The starting design is a 94-residue minibinder that lays its helices 3 and 4 against the target, a PIN domain nuclease from Verrucomicrobiae.

Target: MPFLLDTCAILFIAEGTTELSPETLRQIDAAPPGQVFVSAISLGELACLQDRGRITLTKHWRTWWDELLKFTGWICLPITDQVMAEAYSLPPPIHRDPADLSLIATARLERLTLVTTDRKILDYPHVATIS

Starting design: MDIEKLEKMNAEELKKEFKKLIEKAEKEGLESAAAAGHIYKILDNQFEKIKKIKDPKKRKEKLEELRRVILRHLKMLIRAYKEEMEEKKKKKKQ

Co-folded model of the target and the binder:
């Protein structure tokens, strides 16, 4: 089962915290590194959060991201025009910010299960999710 | 390192193995060492919190959760270590 991590899930796993369920963590752990994906939109979200003082990273987000991918073996997917077109063509109901729309679109196009604790995303019926 | 052997280790043994591999990665100048070092500090702090749990049953549950976290990150570091060392060999041959 291939996974796409949302921005919060990236932090939960990287920091070793337990906001994700034990079963979800077990499934991610059982997946080969090439089956766990992140999106470039999460790099942008982390950059914004660090610049605004909303998160604490041990390094500048640019270096932190590269070291994370090297450490984890996770694959970063780009934000393509196809992703953005899908993001703004999603079936209703839609009340998501652009980053959430991009993550949902990426998961749909690449047939990934989106790992998230965000109830608004979990309640969206047109993307596979796990928490 | 033998993954099957690691699966049998308790949390304290895994923490020691994680620290050993971090130190090896630091000696080799590998990029993964910094991320691993940060995680080690978090895990060490969680050990101290778990020691303070009074309910033995709850303490045991939390320690097993911590063991799985340490094992996950150690497996990540083992893979990263091997990959970065192979990259170093390729650069020396070029």
């Amino acid at each position: 089962m291939p996974f796409l991590l949302d921005t919060c899930a990236i932090l939960f796993i990287a920091e070793g915290t337990t906001e994700l369920s034990p079963e979800t963590l077990r499934q991610i752990d059982a997946a080969p590194p090439g089956q766990v994906f992140v999106s470039a939109i999460s790099l942008g979200e982390l950059a914004c959060l660090q610049d605004r003082g909303r998160i604490t990273l041990t390094k500048h987000w640019r270096t932190w991201w590269d070291e994370l991918l090297k450490f984890t073996g996770w694959i970063c997917l780009p934000i393509t025009d196809q992703v953005m077109a899908e993001a703004y063509s999603l079936p209703p109901p839609i009340h998501r910010d652009p980053a959430d729309l991009s993550l949902i679109a990426t998961a749909r196009l690449e047939r990934l299960t989106l790992v998230t604790t965000d109830r608004k995303i979990l309640d969206y019926p047109h993307v596979a999710t796990i928490s | 390192m033998d993954i099957e052997k690691l699966e049998k280790m308790n949390a304290e043994e895994l923490k020691k193995e994680f620290k050993k591999l971090i130190e090896k990665a630091e000696k080799e100048g590998l990029e993964s060492a910094a991320a691993a070092g940060h995680i080690y500090k978090i895990l060490d702090n969680q050990f101290e919190k778990i020691k303070k749990i009074k309910d033995p049953k709850k303490r045991k549950e939390k320690l097993e959760e911590l063991r799985r976290v340490i094992l996950r990150h150690l497996k990540m570091l083992i893979r990263a270590y091997k990959e970065e060392m192979e990259e170093k060999k390729k650069k020396k041959k070029q």

Binder residues S32, A35, A36, H73, M76, L77 and A80 surround the target's helical F71. Nearby, binder E31, E84 and E87 meet target K70, and binder R72 forms a salt bridge with target D29.

All structures and binding changes here come from computation, and none has been checked by experiment. Each variant is built on the template, the best design so far, and compared with it.

## Variant 1: E84→V

Does E84→V make the binder stick better to the target?

Result: No, predicted binding is far worse. Binder E84, in helix 4, rests against target K70, and with valine no reliable bound arrangement emerges. A short, uncharged side chain may be a poor neighbour for lysine. The template stays.

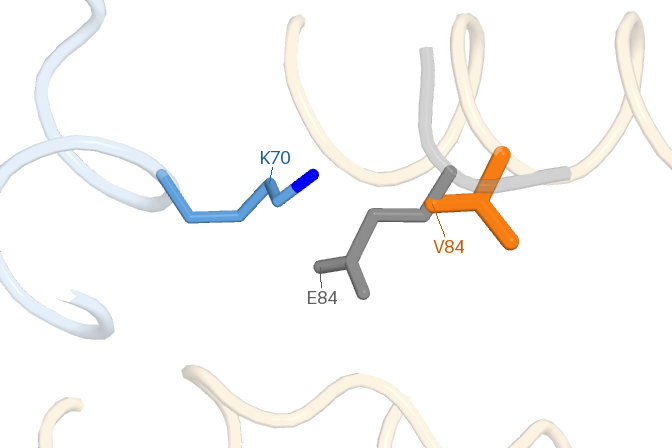
E84→V overlaid on the template's pose near target K70, with the old side chain gray, the new one orange and target residues blue. Dashes in these pictures mark polar contacts in a single prediction; the discussion ignores those that don't recur across predictions.

## Variant 2: A34→S

What happens to binding with A34→S?

Result: It likely goes up. Binder A34, in helix 3, only grazes target K59 and E67, whereas serine hydrogen-bonds to both. Its hydroxyl seems to satisfy these charged neighbours while adding little bulk. This becomes the template.

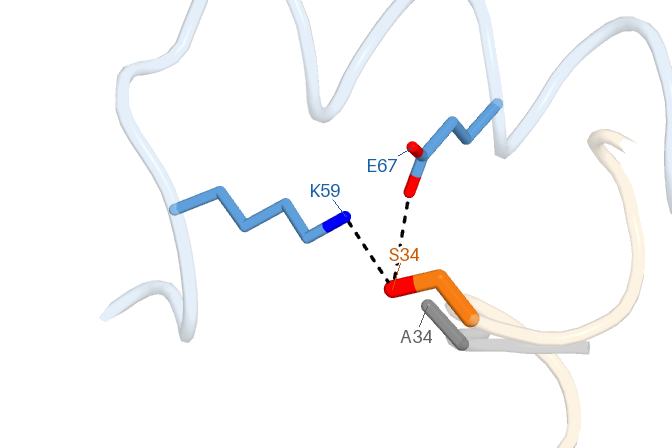
A34→S with target K59 and E67.

## Variant 3: M76→F

Is M76→F a good idea or a bad one?

Result: A good idea, as predicted affinity rises. Phenylalanine in helix 4 keeps methionine's contacts with target F71 and T72 and also reaches I13 and W74. The broad ring probably fills this largely hydrophobic patch better, although binder S32 loses contact with target F71, and binder I42 with target E15. F76 is carried forward.

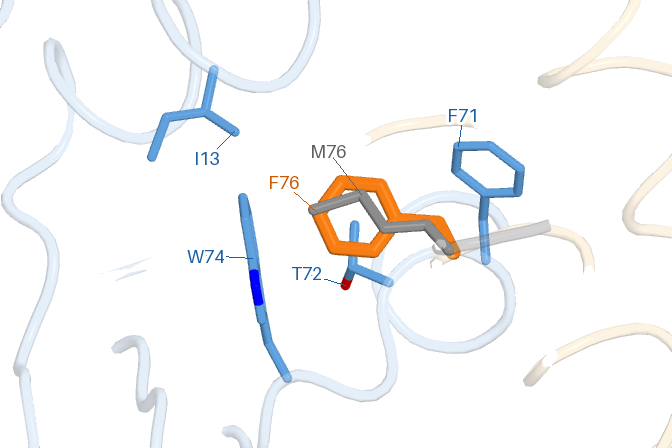
M76→F with target I13, F71, T72 and W74.

## Variant 4: S32→I and E65→M

Are S32→I and E65→M together favourable or unfavourable?

Result: Strongly unfavourable in the prediction. Binder position 32 goes from brushing target F71 to leaning on K70, while M65 settles closer against target T18. Other contacts form, but binder E87 loses its salt bridge to K70. Isoleucine may disturb that lysine, though neither substitution can be blamed alone. Both are dropped.

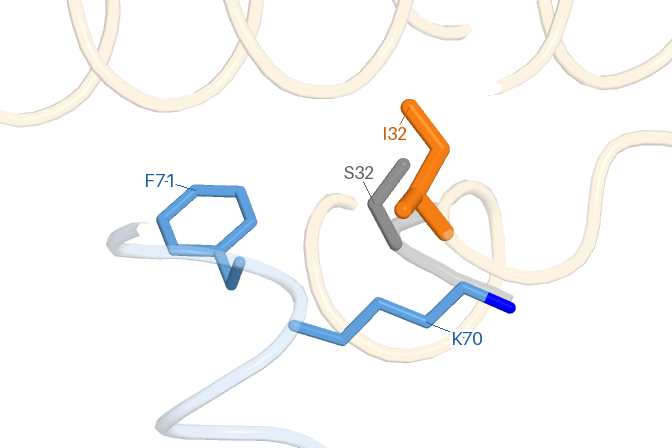
S32→I with target K70 and F71.

## Variant 5: L77→F

Would L77→F strengthen the binder's hold?

Result: No, it is predicted to weaken it. Either side chain touches target F71 from helix 4. With phenylalanine, binder H73 gains a hydrogen bond to the target's A14 backbone but loses F71, and binder I39 leaves target E15. In this template, the ring may unsettle its neighbours. Leucine stays.

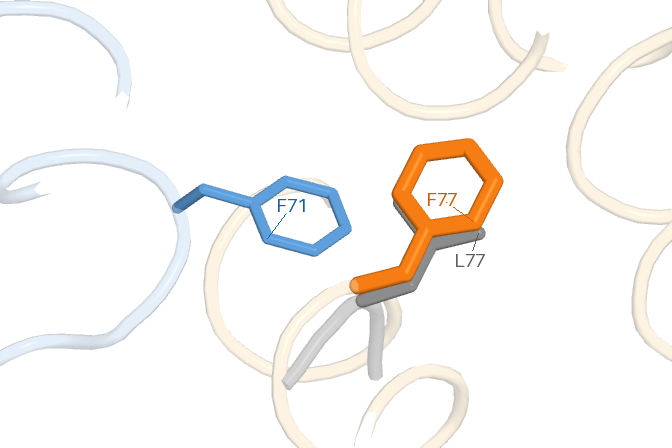
L77→F with target F71.

## Variant 6: K93→N

How does binding respond to K93→N?

Result: It likely stays put. Near the binder's C-terminus, neither lysine nor asparagine makes lasting contact with the target. The template is unchanged.

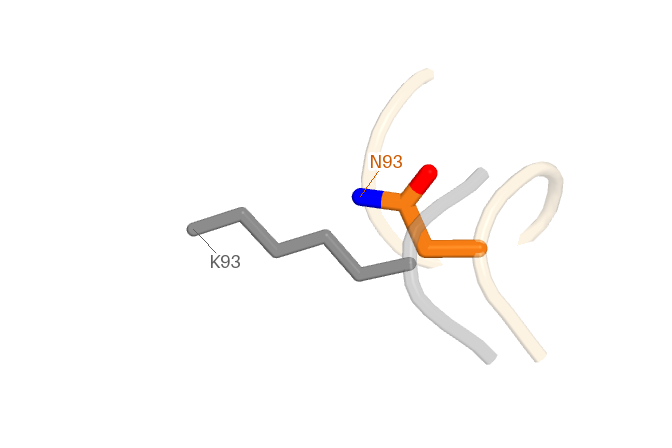
K93→N, with no target residue near enough to draw.

## Variant 7: A35→G

A35→G: good idea or bad?

Result: Bad; modelled binding drops sharply. Binder A35's methyl group lies against target F71, and glycine gives up that contact. Glycine may also loosen helix 3. A new hydrogen bond from binder H73 to the target's A14 backbone evidently does not compensate, so alanine stays.

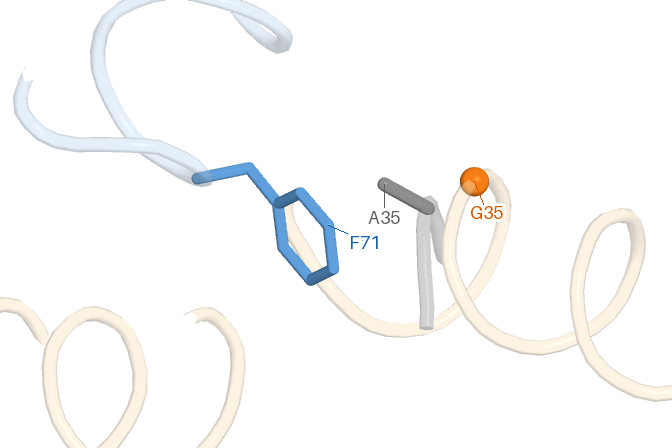
A35→G with target F71.

## Variant 8: V69→A

Is V69→A favourable or unfavourable?

Result: Neither; it looks neutral in the model. Shortening this helix 4 side chain removes its contact with target loop residue G16. Binder E65 meanwhile reaches target P22, and binder R68 forms a salt bridge with target D29, perhaps offsetting the loss. The template keeps valine.

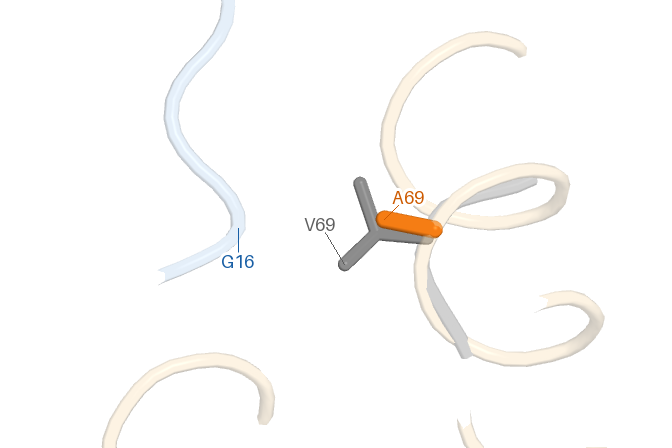
V69→A with target G16.

## Variant 9: E65→Q

Does E65→Q help the binder stick?

Result: No, predicted binding stays roughly where it was. Both side chains merely skim target loop residue T18 from helix 4, so the charge seems to matter little. Glutamate stays.

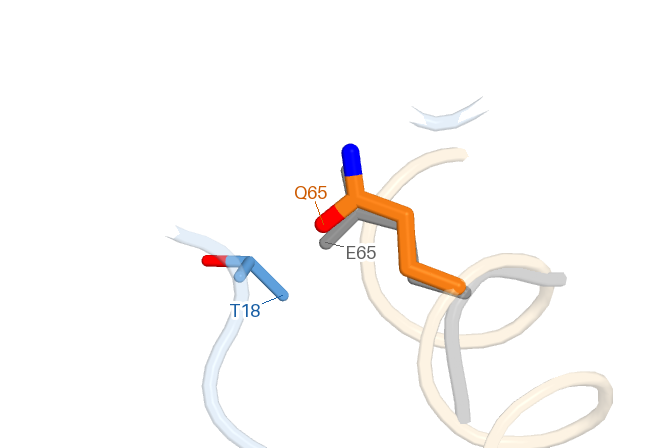
E65→Q with target T18.

## Variant 10: H73→Q

What does H73→Q do to binding?

Result: It likely falls steeply. Glutamine keeps histidine's hydrogen bond to the target's I13 backbone but loses its contact with F71. Binder E84 and E87 also part from target K70. This suggests that the ring matters as well as the hydrogen bond. Histidine stays.

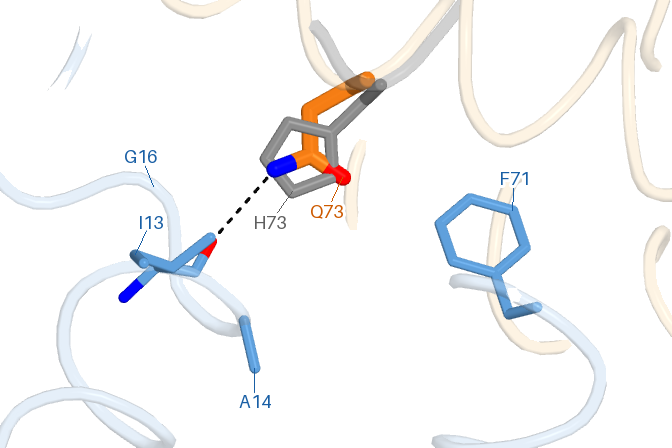
H73→Q with target I13, A14, G16 and F71.

## Variant 11: E84→I

Is E84→I a good move or a bad one?

Result: A bad one, with much weaker binding predicted. As with valine, the model finds no convincing placement for the binder. Both replacements are hydrophobic and β-branched, so either the lost charge beside target K70 or their shape could be responsible. E84 stays.

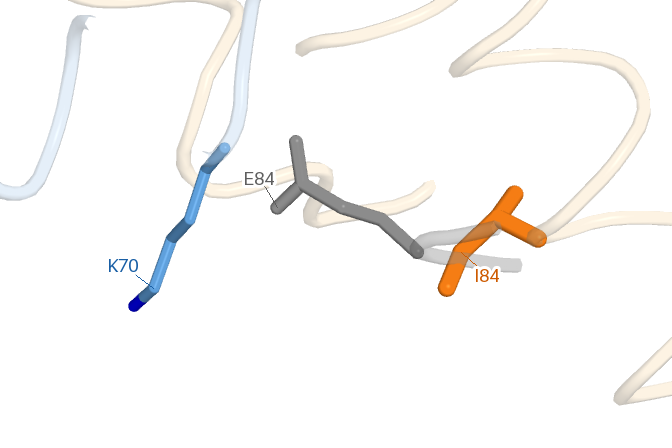
E84→I with target K70.

## Variant 12: H38→D

Does H38→D count as favourable or unfavourable?

Result: Favourable, by prediction. Histidine in helix 3 simply rests against target loop residue T58. Aspartate keeps that contact, hydrogen-bonds to T58 and forms a salt bridge with K59, apparently outweighing the like charge of nearby target E67. Binder S32, S34 and A35 also pick up contacts. This becomes the template.

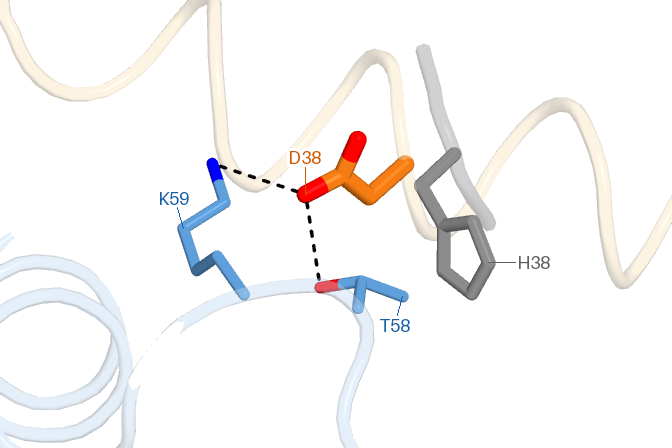
H38→D with target T58 and K59.

## Variant 13: L77→F

With D38 in place, does L77→F improve binding?

Result: No, computed binding is about the same. Position 77 still touches target F71. Binder I39 gains contact with F71 as S32 loses it, and binder S34 and A35 let go of target E67. The contacts do not clearly explain why the earlier penalty disappears. Leucine stays.

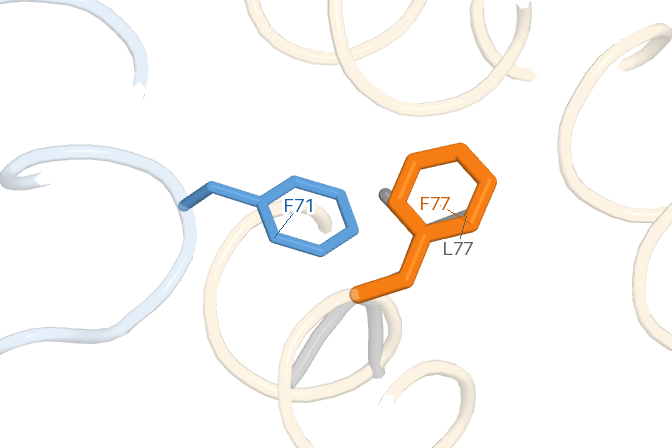
L77→F with target F71.

## Variant 14: F18→I

Where does binding go with F18→I?

Result: It likely goes far down, and no dependable complex is predicted. Binder F18, in helix 2, has only marginal contact with target F71, too little to explain this. Its ring may instead support the binder's own fold. F18 stays.

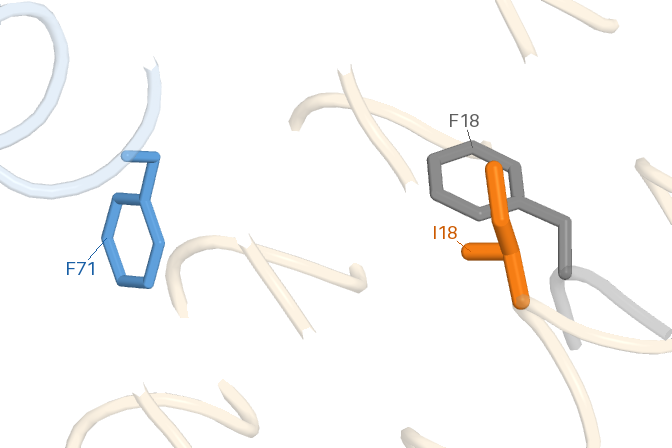
F18→I with target F71.

## Variant 15: K93→N

Is K93→N a good or bad idea on the current template?

Result: Neither, really; predicted binding holds steady. The binder's tail again stays clear of the target with either residue. Lysine is kept.

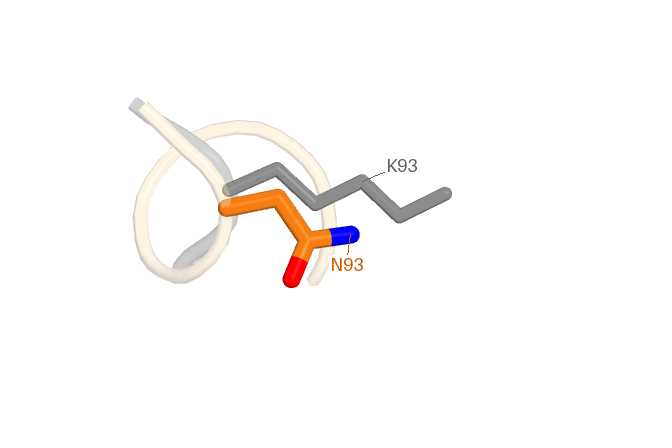
K93→N, with no target residue within drawing range.

## Variant 16: A35→F and L77→F

Is combining A35→F with L77→F favourable or unfavourable?

Result: Favourable in the model. Binder A35 touches target E67 and F71, and phenylalanine extends this to W64 and L68 along the same helix. F77 remains against F71, while binder S32, S34 and A36 each give up a contact. L77→F alone was neutral on this template, which points to F35 covering more hydrophobic surface, though the rings could cooperate. Both are kept.

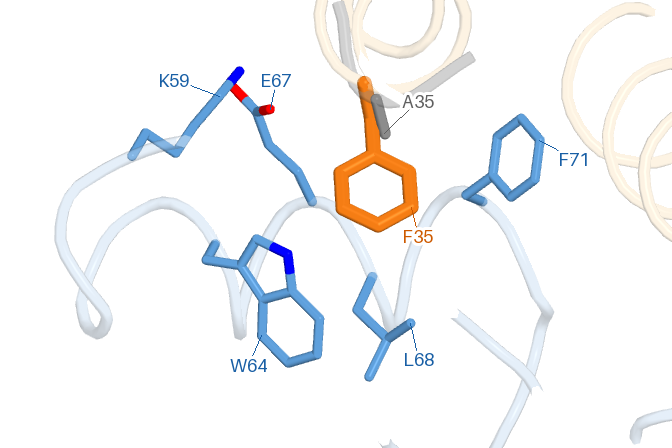
A35→F with target K59, W64, E67, L68 and F71.

## What the target wants

The best design carries A34→S, A35→F, H38→D, M76→F and L77→F. It has a confidently modelled interface and is predicted to bind far better than the start.

Final design: MDIEKLEKMNAEELKKEFKKLIEKAEKEGLESASFAGDIYKILDNQFEKIKKIKDPKKRKEKLEELRRVILRHLKFFIRAYKEEMEEKKKKKKQ

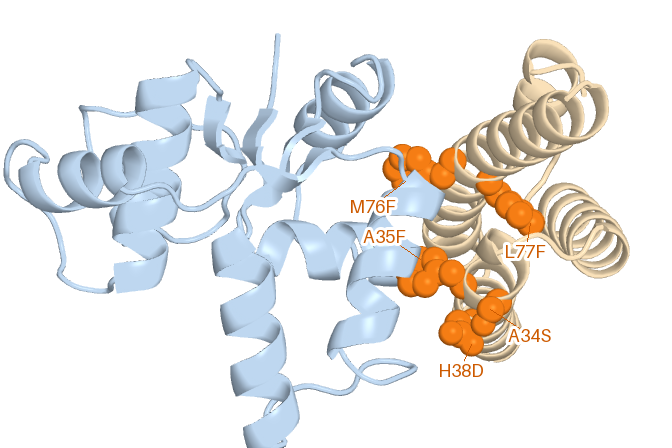
The final complex, with the target pale blue, the binder pale orange and side chains that differ from the start as orange spheres.

The predictions favour a hydrophobic cluster around target F71. Phenylalanine at binder position 76 extends it toward target I13 and W74, and phenylalanine at 35, tested only alongside F77, extends it toward W64 and L68. Binder H73 contributes both a ring against F71 and hydrogen bonds to the target's backbone. Phenylalanine at 77 shows no benefit by itself.

Around this cluster, the predictions favour polar partners: serine at binder position 34 for target K59, aspartate at 38 for T58 and K59, and glutamate at 84 beside K70. Binder R72 keeps its salt bridge to target D29, though it was never varied. Positions 65, 69 and 93 tolerate the single substitutions tried.

The changes predicted to cost most, and so best avoided, are glycine at 35, glutamine at 73, valine or isoleucine at 84, isoleucine at 18, and the pairing of S32→I with E65→M.